# Side-chain recognition between a minibinder and a PucR family regulator

The target is a PucR family transcriptional regulator from an unclassified Amycolatopsis, possibly a single domain of it.

Target sequence: MSDLAALHAVLADPDAVDGFVAPDVDATPARLLRVTALAWADVATDQLVHTEVTDPLTGLPSAAYLRTRLGEIYRGGASEANVLLTVSLDLTSVSGWPRLTAMILAADAVRAVFDTGECYATIGPSAVAVLAERNERLATRGVALRRALNERLSVDPQLRDVARPLVSAVRLPGTHDRACELLTELAHS

Starting binder, 63 residues: NKIFPFLFKVIRYFIRFFRELIDNADDPEEEKELKKTFQFFIKIFYLIFDFLEEIDDDDDDDD

Backbone model:
């Protein structure tokens, strides 16, 4: 009977409301305040330390981090054991804040599907990349990613008419330098 | 400028919060109501963004 809602209530309020029961979905005001406070504290901390490690819109690692990880893959001779999964959104017909929401939702889908320590990054204003092992689970993870993207993007009516996200697997080239060039090309697509 | 990264973090936490509730909903009616609530708050965030962008532009720039 492990109830995720009960776990969230404990995390949101360590002094937990009297036996908070999972069916009580109307704890929203307190959770919104906590979410806002956590986000504010996070921003204040970032103001003290300026970093280039993560993308400020999505919270995913940066392309620079991914390039470093690729270097490790090539030094270990493991390039054939890995592929680059890419997510491209066609946002050309979308204006305003929904463009940014689409990228946040896409990043959330990537985090949800690749939750075992995989390396991923925002590589452009409409693109995310995942460095994934080439194994029998890859096709299943790709389908799960496409499903997770569609589910998230369909929540906002302004995004339902956007072209479906392009999810593709790209084979790593023979050298690290070629891989970095590939990332630059994919960021512009 | 600094206020938008804060708002992006708030939205990220909010999206994660509602996704977990929706993914663990026990029946279709609860799932439907959670999705409606989520859509409502997304629209509120757009209004907040527009308001804050208006204030930020007045203080920072002169076109």
């Amino acid at each position: 009977m492990s109830d995720l809602a009960a776990l969230h209530a404990v995390l949101a309020d360590p002094d937990a409301v009297d036996g908070f029961v999972a069916p009580d979905v109307d704890a929203t005001p307190a959770r919104l305040l906590r979410v806002t406070a956590l986000a504010w504290a996070d921003v204040a901390t970032d103001q003290l330390v300026h970093t280039e490690v993560t993308d400020p819109l999505t919270g995913l690692p940066s392309a620079a981090y991914l390039r470093t990880r690729l270097g490790e893959i090539y030094r270990g001779g493991a390039s054939e054991a890995n592929v680059l999964l890419t997510v491209s959104l066609d946002l050309t017909s979308v204006s305003g804040w929904p463009r940014l929401t689409a990228m946040i939702l896409a990043a959330d889908a990537v985090r949800a599907v690749f939750d075992t320590g995989e390396c991923y990054a925002t590589i452009g204003p409409s693109a995310v990349a995942v460095l994934a092992e080439r194994n029998e689970r890859l096709a299943t993870r790709g389908v799960a990613l496409r499903r997770a993207l569609n589910e998230r993007l369909s929540v906002d009516p302004q995004l339902r008419d956007v072209a479906r996200p392009l999810v593709s697997a790209v084979r790593l080239p023979g050298t690290h330098d070629r891989a970095c060039e590939l990332l630059t090309e994919l960021a512009h697509s | 400028n600094k206020i938008f990264p804060f708002l992006f973090k708030v939205i990220r936490y909010f999206i994660r919060f509602f996704r977990e509730l929706i993914d663990n909903a026990d029946d279709p009616e609860e799932e439907k109501e959670l999705k409606k609530t989520f859509q409502f708050f997304i629209k509120i965030f757009y209004l907040i963004f527009d308001f804050l962008e208006e204030i930020d532009d007045d203080d920072d720039d002169d076109d």

All structures and binding effects described here are computed, and however reasonable they look, none has been measured.

## Round 1: R12D

Compared with the starting template, R12D is predicted to bind far worse. In the binder's first helix, R12 hydrogen-bonds to the backbone of target P56 and L57 and lies along T58 and G59 in the same loop. With aspartate, the complex cannot be modelled reliably. A short carboxylate presumably cannot replace arginine's long reach and hydrogen-bond donors.

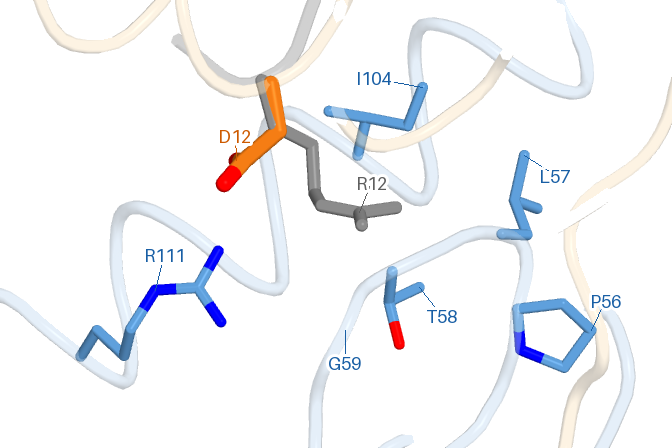
R12D laid onto the template's pose near target P56 to G59, with the old side chain gray, the new one orange and target residues blue. These views use one predicted model apiece and draw its polar contacts as dashes; some don't hold up in repeat predictions, and the text doesn't count them.

## Round 2: Y46L and F49W

In the calculation, Y46L with F49W appears to compromise binding. Both second-helix residues rest against target W97, and Y46 also meets P98 and hydrogen-bonds to T101 and D156. The variant has no dependable placement. Leucine cannot form those bonds and tryptophan may crowd its neighbours, but the effects are inseparable.

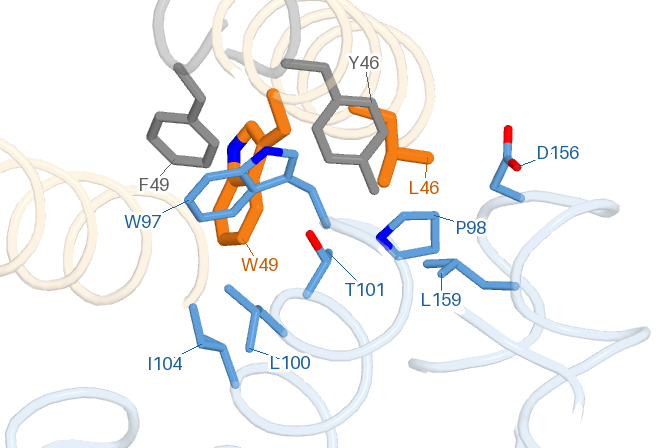
Y46L and F49W near target W97, P98, T101 and D156.

## Round 3: V10S and I42R

According to the model, V10S with I42R likely diminishes binding. V10, in the first helix, contacts target A39, while I42, in the second, only grazes target D156. The variant's position is uncertain, so whether arginine could pair with that aspartate remains unknown, as does each mutation's share of the loss.

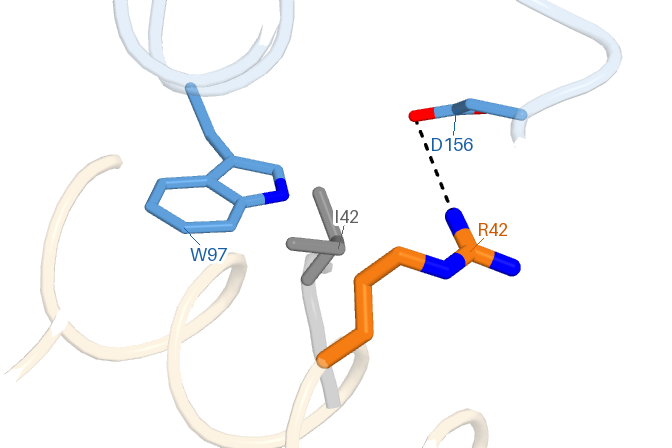
I42R near target W97 and D156.

## Round 4: K43Q

Introduced into the template, K43Q is predicted to boost binding. The second-helix lysine has no consistent partner, whereas glutamine brushes target loop residues D156 and Q158. The binder shifts, bringing its Q39 against target P157. A neutral amide may suit this loop, although such light contacts hardly explain the gain. K43Q is carried forward.

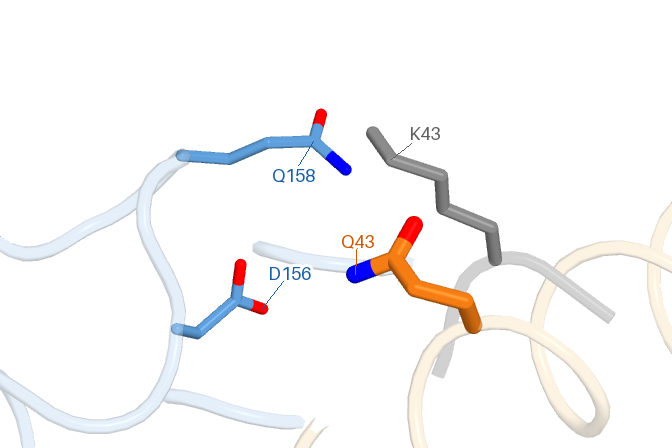
K43Q beside target D156 and Q158.

## Round 5: F8V and R19D

The first-helix substitutions F8V and R19D reduce predicted affinity. F8 sits against target L57 and L100; valine keeps L57 but meets W97 instead of L100. R19 pairs with target E151 while lying near the like-charged R152. Aspartate pairs with R152 but approaches D108, exchanging one possible repulsion for another.

As the binder moves, its R12 loses the hydrogen bond to target L57, and its D50 the one to target W97. These losses may outweigh new nonpolar contacts with W97, though neither mutation can be singled out.

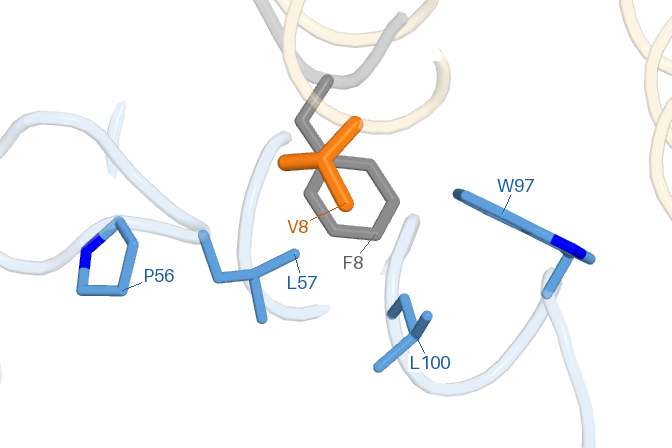
F8V among target P56, L57, W97 and L100.

## Round 6: R12E

Against the template, R12E is expected to bind far worse. The arginine's bonds to the backbone of target P56 and L57 give way to an unresolved complex. Glutamate reaches farther than aspartate yet fares similarly, suggesting that this loop needs hydrogen-bond donors and disfavors negative charge.

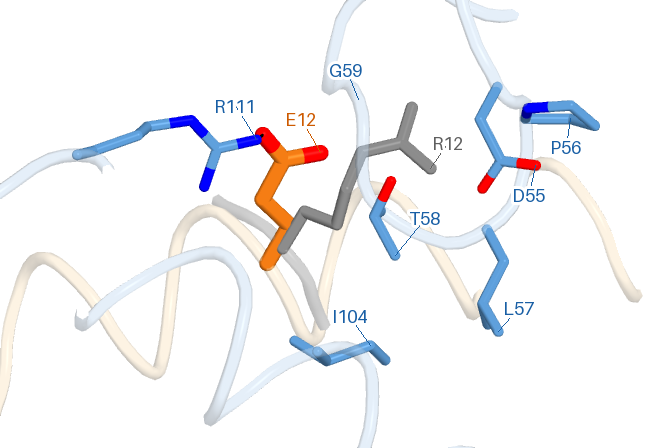
R12E laid near the target stretch from D55 to G59.

## Round 7: R16Y and Y46E

In the modelling, R16Y with Y46E appears to compromise binding severely. First-helix R16 only skims target D108, while Y46 contacts W97 and P98 and hydrogen-bonds to T101 and D156. No credible arrangement emerges. Replacing the ring with an acid near target D156 is a plausible cause, but R16Y may contribute.

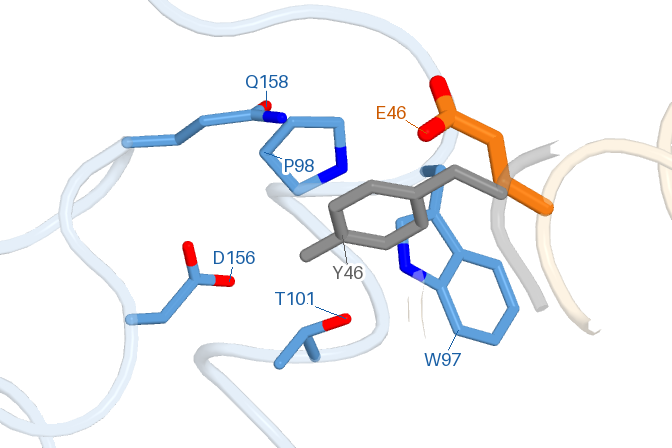
Y46E near target W97, P98, T101 and D156.

## Round 8: Y13F and R19F

By the model's account, Y13F with R19F likely enhances binding. In the first helix, F13 keeps the tyrosine's contact with target A39 and adds V35. F19 surrenders the salt bridge to target E151, but escapes the repulsion from R152 and nestles against L105, R152 and V155. In the shifted complex, binder D23 pairs with target R152.

Both sites seem to welcome nonpolar surface, although their contributions cannot be separated. Both mutations join the template.

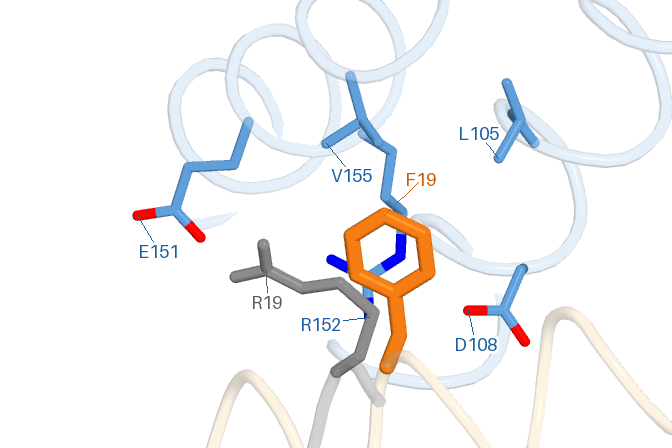
R19F among target L105, D108, E151, R152 and V155.

## Round 9: K2P and F19V

Placed in the template, K2P and F19V are predicted to boost binding. Near the start of the first helix, proline meets target Q47, where lysine had no regular partner. V19 retains target R152 but loses L105 and V155. The binder resettles, with its F8 reaching target P56 and its R16 forming a salt bridge to target D108.

Position 19 therefore seems not to need a large ring, though the gain could come from either mutation. Both are kept.

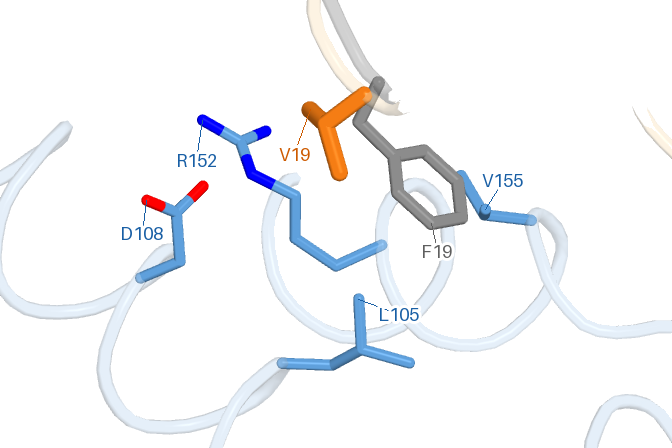
F19V near target L105, R152 and V155, with the old binder laid onto the new pose.

## Round 10: K35I and Y46F

The second-helix substitutions K35I and Y46F sharply reduce computed affinity. K35 hydrogen-bonds to the backbone of target S154 and lies against V155 and P157, while Y46 hydrogen-bonds to target T101. Neither replacement has a polar side-chain group, and the variant cannot be placed with certainty. This pair alone cannot show which loss matters.

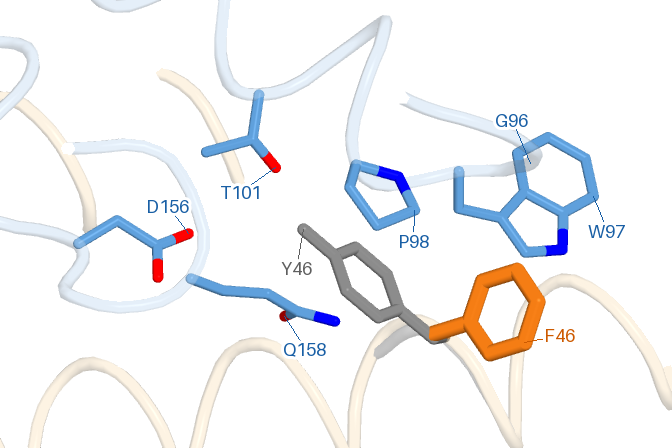
Y46F laid onto the template's pose near target W97, P98 and T101.

## Round 11: Y46F

Relative to the template, Y46F alone is predicted to bind far worse. Phenylalanine preserves the ring that meets target W97 and P98 and removes only the hydroxyl, yet no reliable complex results. The hydrogen bond to target T101 is thus probably central, consistent with the losses accompanying leucine and glutamate here. Y46F could also account for round 10, leaving the effect of K35I unknown.

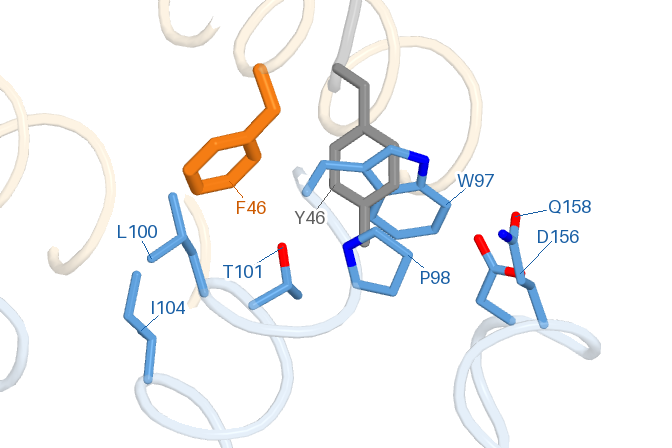
Y46F near target W97, P98, T101 and D156.

## Round 12: F6Y and R16K

In the calculation, F6Y with R16K appears roughly neutral. In the first helix, F6 touches target A39, W40 and V43, while tyrosine makes no lasting contact. K16 preserves the salt bridge to target D108 without arginine's closeness to the positive R111. The effects may cancel, or both may be small. The template is unchanged.

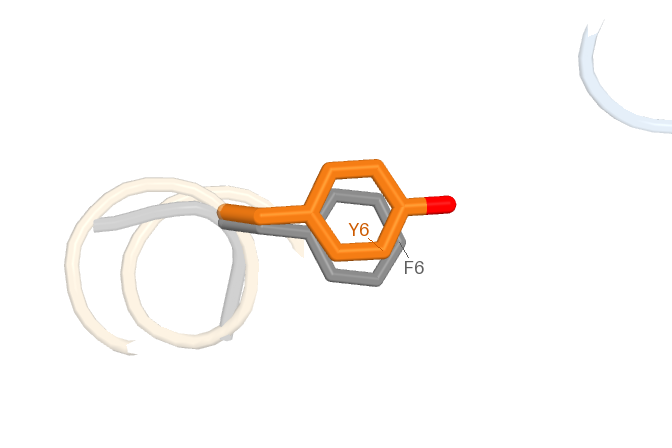
F6Y with the old binder laid onto the new pose and no target residue close enough to draw.

## Round 13: I15Y and F49I

The model indicates that I15Y with F49I likely diminishes binding greatly. First-helix I15 fits against target I104 and L105, and second-helix F49 against target W97. The variant finds no convincing position. Tyrosine may be too bulky for the first site, or isoleucine a poor substitute for the ring at the second.

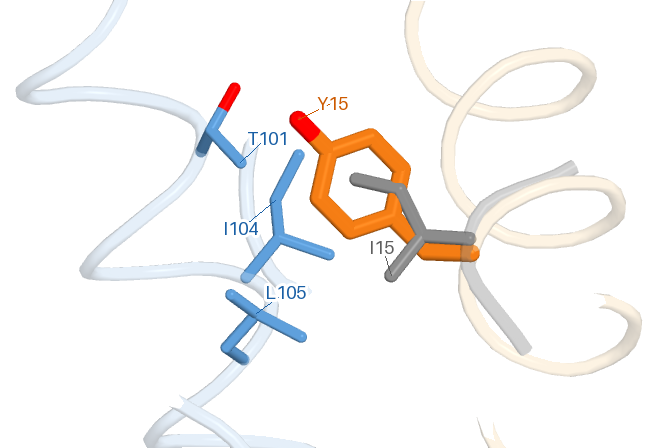
I15Y laid onto the template's pose near target T101, I104 and L105.

## Round 14: Q39N and Y46M

Swapped into the template, Q39N and Y46M are predicted to impair binding heavily. Second-helix Q39 hydrogen-bonds to target Q158, which the shorter asparagine might not reach. Methionine lacks both the ring of Y46 and the hydroxyl that engages target T101. The binding geometry becomes uncertain, as with every other replacement of Y46, so Q39N cannot be judged separately.

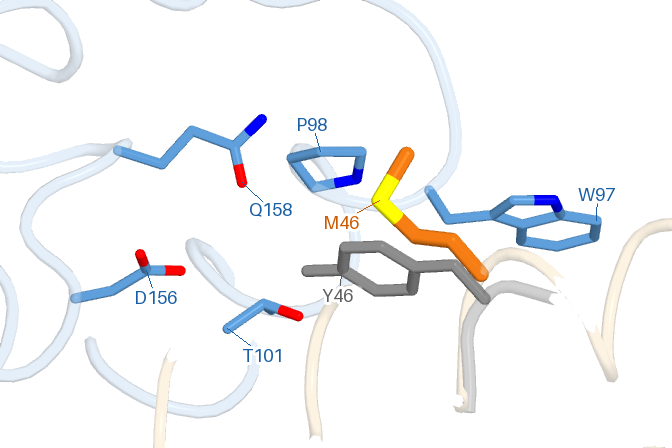
Y46M laid onto the template's pose near target W97, P98 and T101.

## Round 15: D23I and L52A

The substitutions D23I and L52A enhance predicted affinity. First-helix D23 now has only marginal contact with target R152, whereas isoleucine settles against E151 and R152, plausibly along their hydrocarbon portions. Position 52, in the second helix, has no persistent target contact before or after.

The binder shifts, its V19 gaining target V155 and its K9 losing a salt bridge to target D42. The contacts point to D23I, but an indirect effect of L52A cannot be excluded. Both are kept.

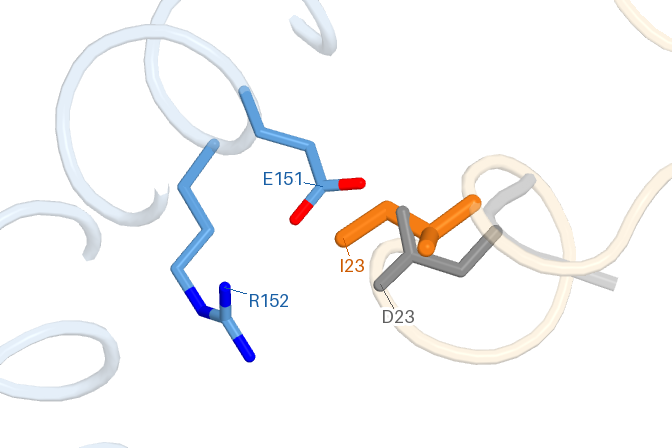
D23I beside target E151 and R152, with the old binder laid onto the new pose.

## The resulting design

The best design overall carries K2P, Y13F, R19V, D23I, K43Q and L52A. It is predicted to bind far better than the starting binder, with a confidently modelled interface.

Final sequence: NPIFPFLFKVIRFFIRFFVELIINADDPEEEKELKKTFQFFIQIFYLIFDFAEEIDDDDDDDD

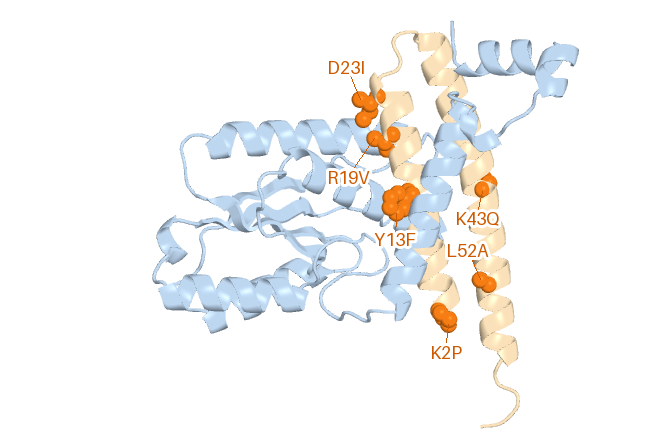
The final complex, with the target pale blue, the binder pale orange and side chains that differ from the start as orange spheres.

## What the predictions favor

The predictions most clearly favor two polar anchors on the binder: arginine at 12, donating hydrogen bonds to the backbone of target P56 and L57, and tyrosine at 46, bonding to target T101 with its ring against W97 and P98.

Around these, the favored binder offers nonpolar side chains. Its F4 and F49 meet target W97, its F8 meets L57 and L100, and its I15 meets I104 and L105. Compact hydrophobic residues at binder positions 19 and 23 suit the target helix bearing E151, R152 and V155, despite its charges. A positive residue at binder position 16 pairs with target D108, while binder K35, Q39 and Q43 hydrogen-bond along target S154 to Q158 and binder D50 bonds to target W97. Of these supporting positions, only 43 is tested alone.

The predictions argue most strongly against an acid at binder position 12 or any loss of the Y46 hydroxyl. More tentatively, because the evidence comes from paired mutations, they discourage shrinking F8, enlarging I15, replacing F49 or returning a charge to position 19.